Q: How does an antibody grip a site that combines greasy patches, scattered charges and a glycine-rich tail offering little but backbone? The target is the molybdopterin synthase sulfur carrier subunit from a Planctomycetota bacterium.

Target sequence: MKVKIRYCGQLKQAAGCPVEEVEPDSGLSAQELIASVAASHGEPLSGYLLDASGGLRATVLAFVNEEQVDWETAKPLGDGDELVFMSAIAGG

Starting antibody Fv: VH: EVQLVQSGAEVKKPGSSVKVSCKASGYTLGYYFIHWVRQAPGQSLEWIGYILMNLGITDYNQKFKNRATLTVDNPTNTAYMELSSLRSEDTAFYYCVNNEDDHAYWGQGTLVTVSS VL: DIQLTQSPSTLSASVGDRVTITCRASESVSIYGVNLLTWFQQKPGKAPKLLMYAGSNLASGVPSRFSGSGSGTEFTLTISSLQPDDFATYYCQQALDDDWSFGQGTKVEVK

Predicted starting complex, target first:
Amino acid sequence: MKVKIRYCGQLKQAAGCPVEEVEPDSGLSAQELIASVAASHGEPLSGYLLDASGGLRATVLAFVNEEQVDWETAKPLGDGDELVFMSAIAGG
Amino acid sequence: EVQLVQSGAEVKKPGSSVKVSCKASGYTLGYYFIHWVRQAPGQSLEWIGYILMNLGITDYNQKFKNRATLTVDNPTNTAYMELSSLRSEDTAFYYCVNNEDDHAYWGQGTLVTVSS
Amino acid sequence: DIQLTQSPSTLSASVGDRVTITCRASESVSIYGVNLLTWFQQKPGKAPKLLMYAGSNLASGVPSRFSGSGSGTEFTLTISSLQPDDFATYYCQQALDDDWSFGQGTKVEVK
């Protein structure tokens, strides 16, 4: 399946791109997908996206198809979904 | 705890340059953004640009793009803001700023006075 | 660039008063229902202090008498019962883009 990931504000610079497309294996949770994407990028994105426990940092907001999701309980992504991350703090 | 400590006040003549330092400490992230903001006495805040520490990636407010230079010295975790071709309207407090989670960390500010 | 206009520029108030400050943006600072608007408090001779983020979220250590509301282009900072520590200048800042911009400020002073 194909999933689009969009980064807003400072997360865009941390990722080195505004948008990327990924092809995750079927059966990955949304949390496992982002852990894999963060690991593939490394720093600085991994540090701006994830906290020490591997969850999203408290000020990072996640959206699936333009709807905010509670990341801890987010459902697995489907083919063609767009996942958006942004920081709710000053400067993006 | 995160701290941003800036260099001391500067008095400069028009046409010269100033270089303000911002030493960062207490960060657990390997890379982080340092923004530069200035405030003329009695005036509002004005964004100059940012630098991504350790990578040196920068972006500038269009107003300052031709006169401001943001750099970093990685071994000392020190960011620098250099402003050239100084004029009297560049007289301001200059701040370095980092946002982390629900906190914003501001340096103590550096007064740059431009006068003949 | 997104311009932010605050009103009033100066506000005279007494301890215990309810204070309301508005910030109007030249274009929407909301995306996917999230308001990327930040409030700072600044006292004379000090650096600004983060007060609220995302329009309505209190920063760490900020008293609950501060609240924020609004969306799109119109935002309000409210102090429900003004305290002596609250006499300061307040700035809004947009955080939609990585290019920051600030309102001109609202000074809250003793009546």
């Amino acid at each position: 399946m194909k999933v689009k990931i969009r980064y807003c504000g400072q997360l865009k610079q941390a990722a080195g791109c505004p948008v990327e497309e990924v092809e995750p294996d079927s059966g990955l949770s949304a949390q496992e997908l982002i852990a894999s994407v963060a690991a593939s990028h490394g720093e600085p994105l991994s540090g701006y996206l994830l906290d020490a426990s591997g969850g999203l940092r408290a000020t990072v907001l996640a959206f699936v198809n333009e709807e905010q999701v509670d990341w801890e309980t987010a459902k697995p992504l489907g083919d063609g979904d767009e996942l958006v991350f942004m920081s709710a703090i000053a400067g993006g | 705890e995160v701290q941003l400590v800036q260099s001391g006040a500067e008095v400069k003549k028009p046409g010269s340059s100033v270089k303000v330092s911002c030493k960062a400490s207490g960060y657990t992230l390997g890379y982080y953004f340092i923004h530069w903001v200035r405030q003329a006495p009695g005036q509002s805040l004005e964004w100059i640009g940012y630098i991504l520490m350790n990578l040196g990636i920068t972006d500038y407010n269009q107003k300052f793009k031709n006169r401001a230079t943001l750099t970093v010295d990685n071994p000392t975790n020190t960011a620098y803001m250099e402003l050239s071709s100084l004029r009297s309207e560049d007289t301001a407090f200059y701040y370095c700023v980092n946002n982390e989670d629900d906190h914003a960390y501001w340096g103590q500010g550096t007064l740059v006075t431009v006068s003949s | 660039d997104i311009q932010l206009t605050q009103s009033p520029s100066t506000l005279s108030a007494s301890v215990g008063d309810r204070v309301t400050i508005t910030c109007r943006a030249s274009e929407s600072v909301s995306i996917y229902g999230v308001n990327l608007l930040t409030w700072f408090q600044q006292k004379p001779g000090k650096a600004p202090k983060l007060l609220m983020y995302a329009g309505s979220n209190l920063a760490s250590g900020v008293p609950s008498r501060f609240s924020g509301s609004g969306s799109g282009t119109e935002f309000t900072l409210t102090i429900s019962s003004l305290q002596p520590d609250d006499f300061a200048t307040y700035y809004c800042q947009q955080a939609l883009d990585d290019d920051w911009s600030f309102g001109q400020g609202t000074k809250v002073e003793v009546k």

A: It needs nonpolar side chains for the patches and well-placed polar groups for the rest. All structures and binding effects here are computed, not measured, and may be mistaken. Numbering runs sequentially along each chain, and the template is the best design so far.

Q: What does heavy tyrosine 32 to glutamate do?

A: Predicted binding is greatly reduced. This CDR-H1 tyrosine only grazes target Tyr48, yet the glutamate design has no reliable pose. The position may tolerate charge poorly.

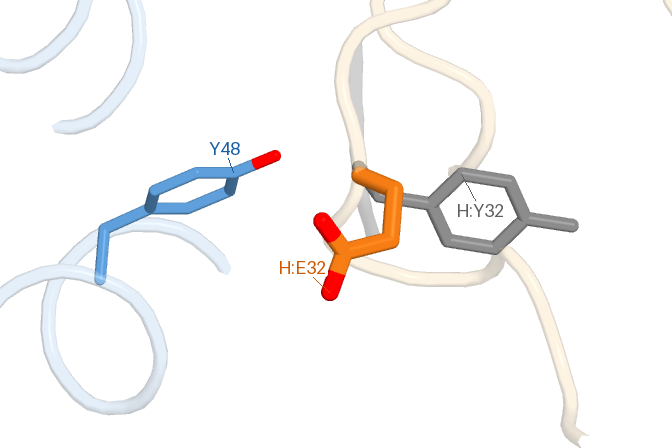
Heavy tyrosine 32 to glutamate, overlaid on the template pose near target Tyr48, with the old side chain gray, the new one orange and target residues blue. Each close-up shows one of several predicted models, with close polar atoms joined by dashes; the text follows the consensus of the predictions, so the two can differ.

Q: And heavy histidine 35 to phenylalanine with light tyrosine 32 to threonine?

A: The pair scores far below the template. Heavy His35 hydrogen-bonds to target Gln10, which phenylalanine cannot do. Light Tyr32, in CDR-L1, covers target Phe63, Glu66, Val84 and Met86, a lot for threonine to span. The new pose is uncertain, and either mutation could be responsible.

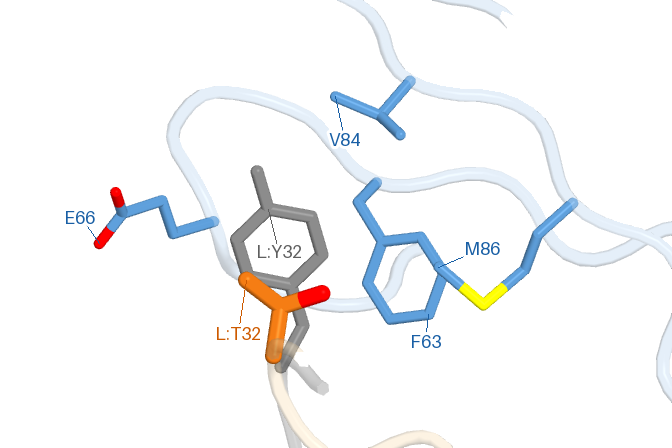
Light tyrosine 32 to threonine, overlaid on the template pose beside target Phe63, Glu66, Val84 and Met86.

Q: What about heavy asparagine 99 to glutamine?

A: Predicted affinity falls. In CDR-H3, asparagine rests against Ile89 and Ala90 of the target's tail and hydrogen-bonds to the Ala90 backbone. Glutamine keeps only Ile89, so its longer polar chain seems a poor fit.

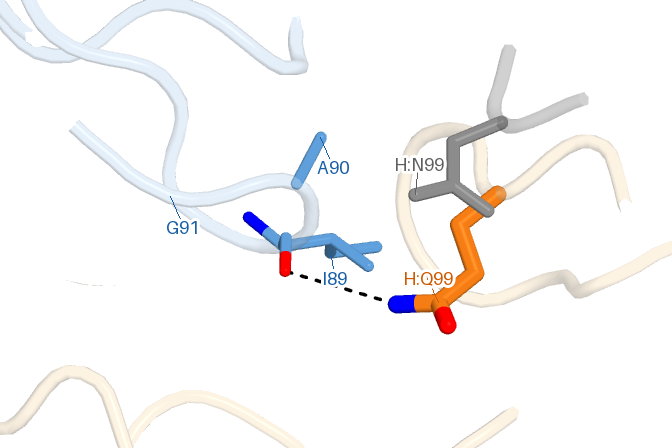
Heavy asparagine 99 to glutamine, with target Ile89, Ala90 and Gly91.

Q: Heavy glutamate 100 to glutamine, together with light tyrosine 32 to leucine?

A: Predicted binding is essentially unchanged. The salt bridge from heavy Glu100 to target Arg57 disappears, as does the bond from heavy His35 to target Gln10, while leucine touches the same four residues as tyrosine. Unless the effects cancel, neither that bridge nor the aromatic ring looks essential.

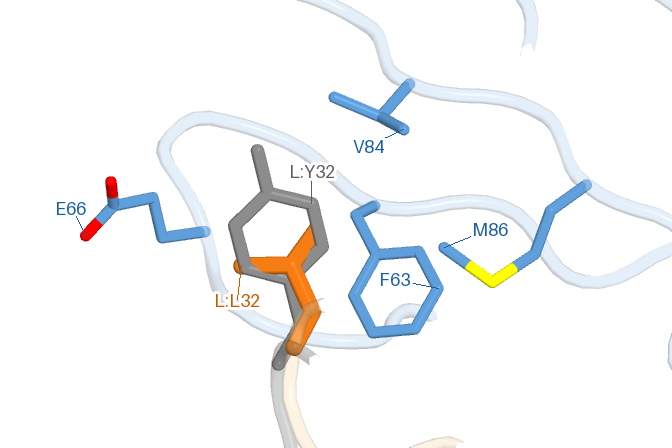
Light tyrosine 32 to leucine, against target Phe63, Glu66, Val84 and Met86.

Q: How does light leucine 96 to valine fare?

A: It is computed to be unfavorable. Neither side chain makes lasting target contact from this CDR-L3 position. Light Tyr53 loses target Ala88, so the effect may be indirect.

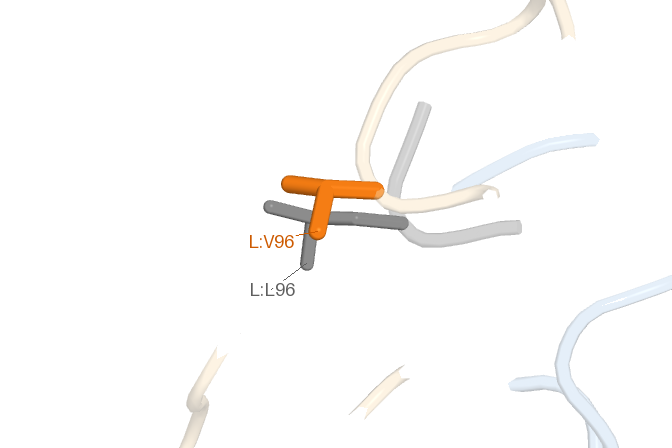
Light leucine 96 to valine, with no target residue near enough to draw.

Q: Suppose heavy asparagine 99 to valine accompanies light leucine 96 to valine?

A: Predicted affinity rises, and both mutations enter the template. Heavy Val99 keeps target Ile89 but gives up Ala90. Heavy Asp101 gains contact with target Ala58 and a backbone hydrogen bond to Thr59, and light Leu36 reaches target Ala88. Since the light mutation alone is unfavorable, heavy Val99 probably drives the gain, being compact and nonpolar beside an isoleucine.

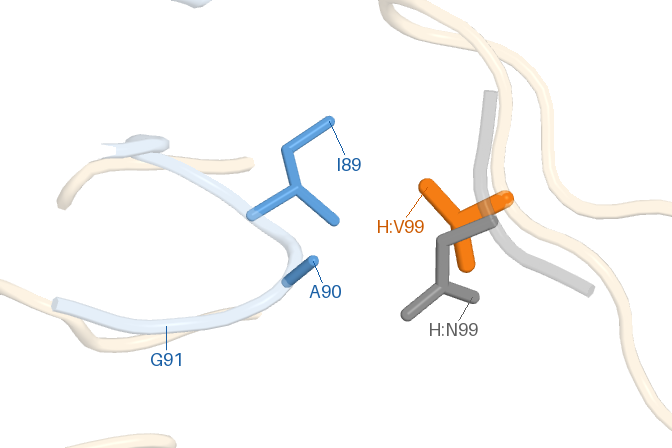
Heavy asparagine 99 to valine, with target Ile89, Ala90 and Gly91.

Q: What of heavy aspartate 102 to glutamate with light tyrosine 32 to alanine?

A: Predicted binding is sharply reduced, and no dependable pose emerges. Heavy Asp102, in CDR-H3, only brushes target Thr59 and Ile89. A longer acid may crowd that spot, or alanine may leave the target's Phe63 patch bare.

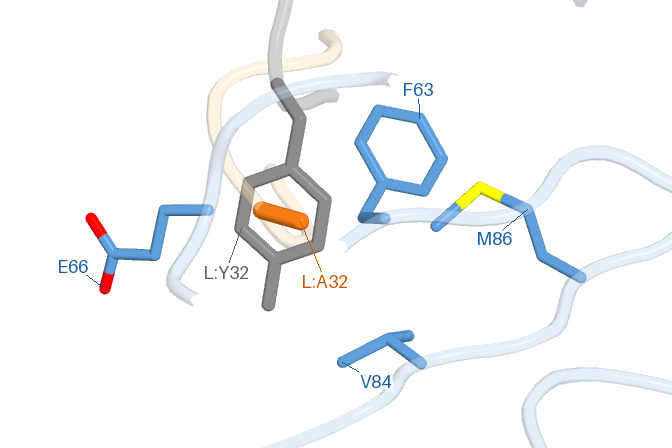
Light tyrosine 32 to alanine, near target Phe63, Glu66, Val84 and Met86.

Q: Heavy phenylalanine 33 to leucine plus heavy aspartate 101 to serine?

A: This design scores far below the template, with its pose unresolved. Heavy Phe33 lies against target Gln10, Gln13 and Tyr48, and heavy Asp101 forms a salt bridge with target Arg57. Shrinking the first and neutralizing the second may weaken two anchors at once.

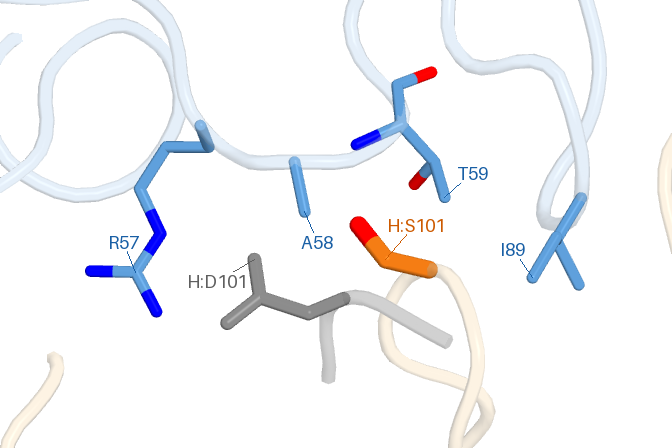
Heavy aspartate 101 to serine, overlaid on the template pose near target Arg57, Ala58, Thr59 and Ile89.

Q: What if heavy leucine 52 to tyrosine joins heavy aspartate 102 to tyrosine?

A: Predicted affinity falls steeply. Both replace glancing contacts with fuller ones: heavy Tyr52, in CDR-H2, meets target Glu43 and Pro44, and heavy Tyr102 meets Ala58, Thr59 and Ile89. But the pose shifts, and heavy Phe33 loses target Gln10 and Gln13. The added bulk appears to displace existing packing.

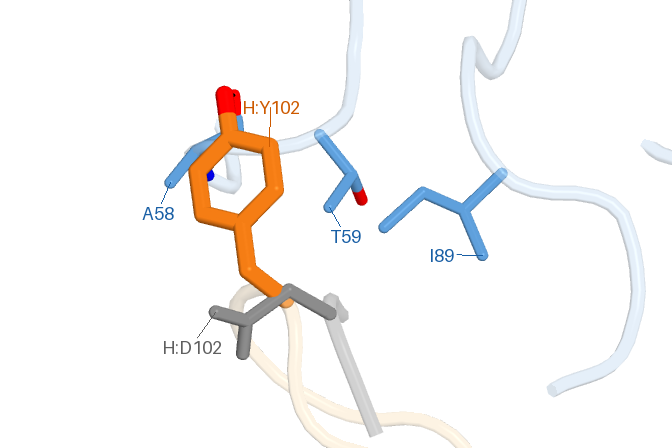
Heavy aspartate 102 to tyrosine, with target Ala58, Thr59 and Ile89.

Q: And heavy phenylalanine 33 to methionine with light aspartate 98 to isoleucine?

A: Together they are computed to be unfavorable. Methionine retains both target glutamines and the backbone bond to Tyr48, but no longer packs against that tyrosine. Light residue 98, in CDR-L3, trades target Gly9 for Gln10, and heavy His35 loses its bond to Gln10. Either mutation might carry the cost.

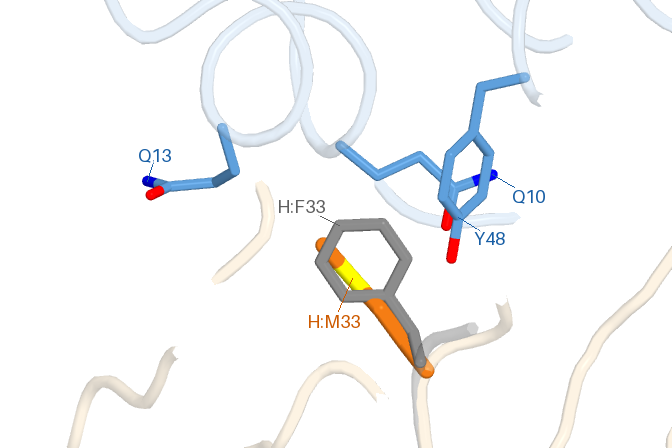
Heavy phenylalanine 33 to methionine, with target Gln10, Gln13 and Tyr48.

Q: How about heavy phenylalanine 33 to isoleucine with light aspartate 97 to glycine?

A: Predicted binding is reduced. Isoleucine reaches target Gln10 and Tyr48 but loses Gln13 and the backbone bond. Light residue 97 only skims the tail in either form. A flat ring may bridge these target residues best, although the glycine could also matter.

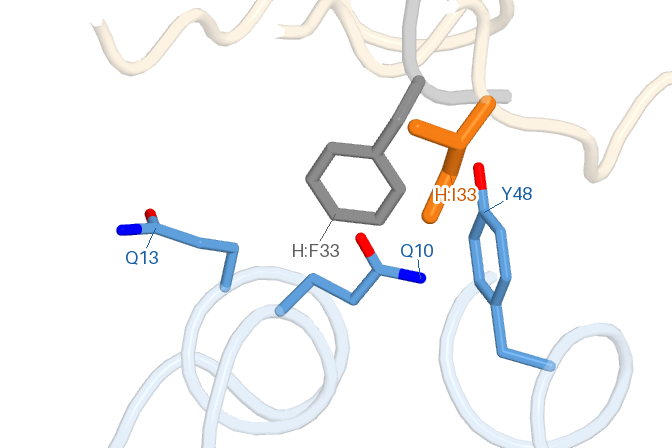
Heavy phenylalanine 33 to isoleucine, with target Gln10, Gln13 and Tyr48.

Q: Heavy tyrosine 50 to asparagine, paired with light tyrosine 32 to valine?

A: The design scores below the template. Heavy residue 50, in CDR-H2, exchanges packing on target Gln13 for a hydrogen bond. Valine keeps target Phe63 and Glu66 but falls short of Val84 and Met86. A new salt bridge from light Asp98 to target Lys12 apparently does not repay the lost packing.

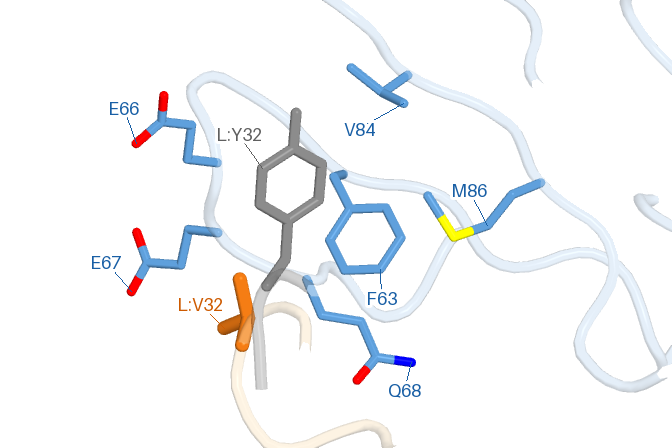
Light tyrosine 32 to valine, near target Phe63, Glu66, Val84 and Met86.

Q: What happens with heavy aspartate 101 to asparagine and light tyrosine 32 to tryptophan?

A: Predicted affinity falls a long way. Tryptophan keeps the tyrosine's contacts and adds target Cys8, but neutral asparagine loses the Arg57 salt bridge and touches only Thr59. Light Ala95 and Trp100 also lose their hydrogen bonds to the tail. The missing charge is a plausible cause, though it is not tested alone.

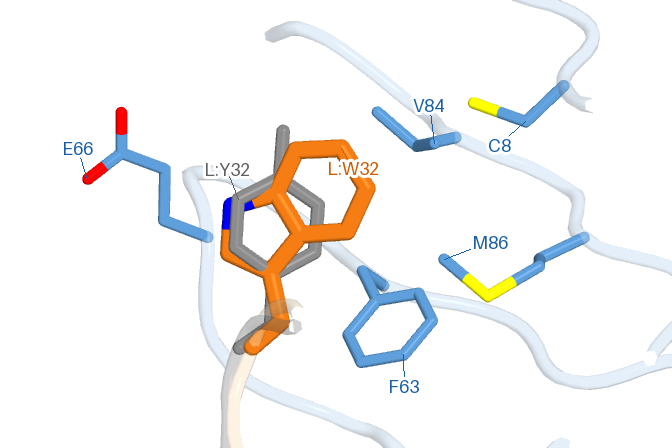
Light tyrosine 32 to tryptophan, with target Cys8, Phe63, Glu66, Val84 and Met86.

Q: And light alanine 95 to serine?

A: It is computed to be strongly unfavorable. This CDR-L3 residue keeps its backbone hydrogen bond to target Gly92, but light Trp100 loses its bond to the Ala90 backbone and light Leu36 loses Ala88. Even an added hydroxyl may disturb the seating of the tail.

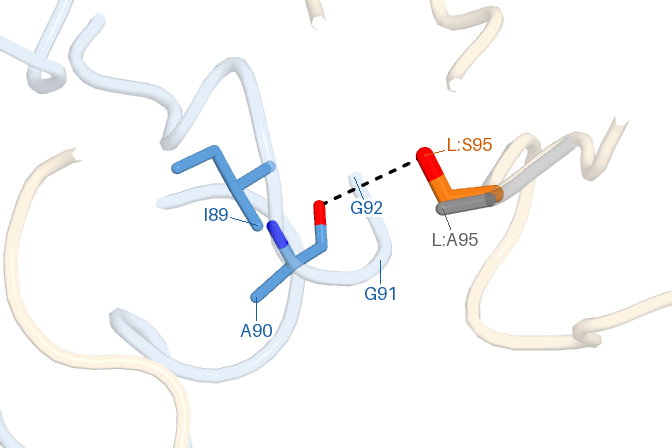
Light alanine 95 to serine, beside target Ile89, Ala90, Gly91 and Gly92.

Q: What about heavy tyrosine 32 to leucine?

A: Predicted binding is improved, making this the template. Leucine grazes target Tyr48 just as tyrosine does, so the contacts do not explain the gain. Given the glutamate result, a nonpolar side chain may support the loop better.

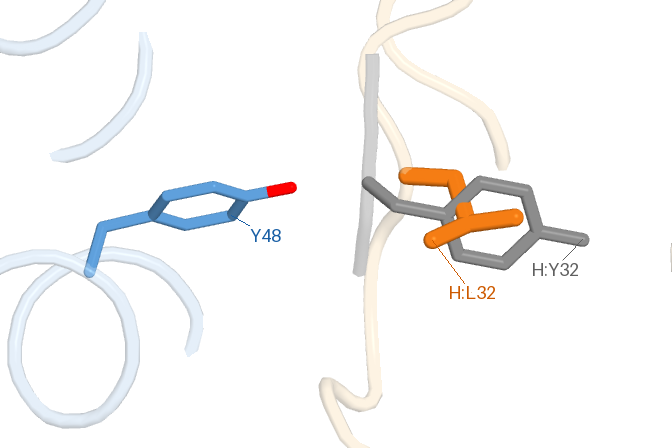
Heavy tyrosine 32 to leucine, near target Tyr48.

Q: And heavy aspartate 102 to tyrosine on its own?

A: That scores far below the template. Where aspartate hardly touches, tyrosine presses on target Ala58 and Thr59 and hydrogen-bonds to the Ala58 backbone. However, heavy Leu29 loses target Gly47 and Tyr48, and heavy Tyr50 loses Gln10. Bulk here seems to unseat other loops.

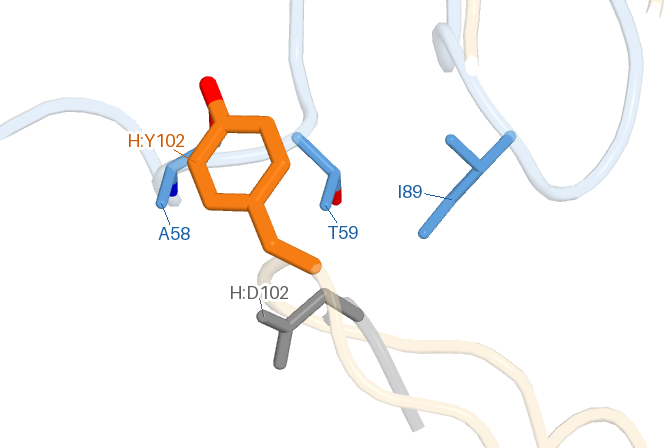
Heavy aspartate 102 to tyrosine, with target Ala58, Thr59 and Ile89.

Q: What does heavy glutamate 100 to leucine do with light tyrosine 32 to tryptophan?

A: Predicted affinity rises, and both are kept. In this template heavy Glu100 scarcely reaches target Arg57, whereas leucine lies against both Arg57 and Tyr48. Tryptophan covers target Phe63, Glu66 and Val84, as tyrosine does, and heavy Gly30 gains a backbone hydrogen bond to target Glu43. The leucine's packing is a reasonable explanation, but the two mutations are not separated.

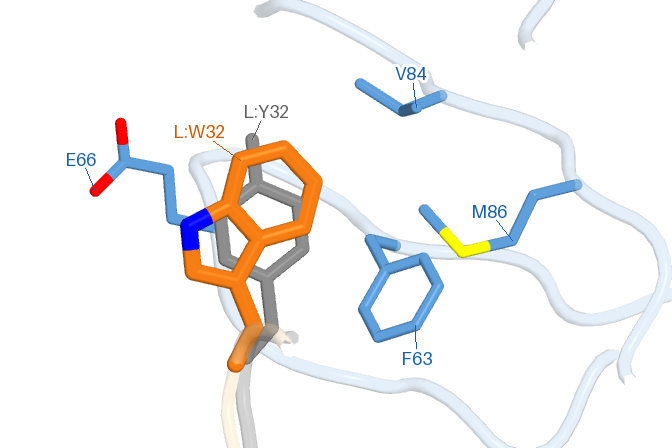
Light tyrosine 32 to tryptophan, with target Phe63, Glu66, Val84 and Met86.

Q: Which design is best overall?

A: That one, which scores far above the start and has a confidently modelled interface. It carries heavy Leu32, Val99 and Leu100, and light Trp32 and Val96.

Its sequence: VH: EVQLVQSGAEVKKPGSSVKVSCKASGYTLGYLFIHWVRQAPGQSLEWIGYILMNLGITDYNQKFKNRATLTVDNPTNTAYMELSSLRSEDTAFYYCVNVLDDHAYWGQGTLVTVSS VL: DIQLTQSPSTLSASVGDRVTITCRASESVSIWGVNLLTWFQQKPGKAPKLLMYAGSNLASGVPSRFSGSGSGTEFTLTISSLQPDDFATYYCQQAVDDDWSFGQGTKVEVK

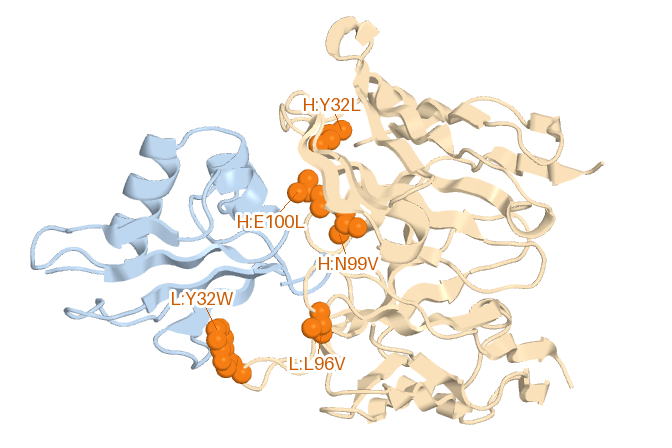
The whole final complex, with the target pale blue, the binder pale orange and side chains that differ from the start as orange spheres.

Q: So what does this target want from a binder?

A: The predictions favor nonpolar packing around a few polar anchors. On the heavy chain, that means a ring at 33 against target Gln10, Gln13 and Tyr48, valine at 99 beside Ile89, leucine at 32 and 100, and aspartate at 101 facing Arg57. On the light chain, they favor a large hydrophobic residue at 32 over the target's Phe63 patch, with Ala95 and Trp100 holding the tail's backbone. Several of these preferences rest on paired mutations. The predictions argue against glutamate at heavy 32, glutamine at heavy 99, bulk at heavy 102, serine at light 95 and, less certainly, small residues at light 32 or a neutral one at heavy 101.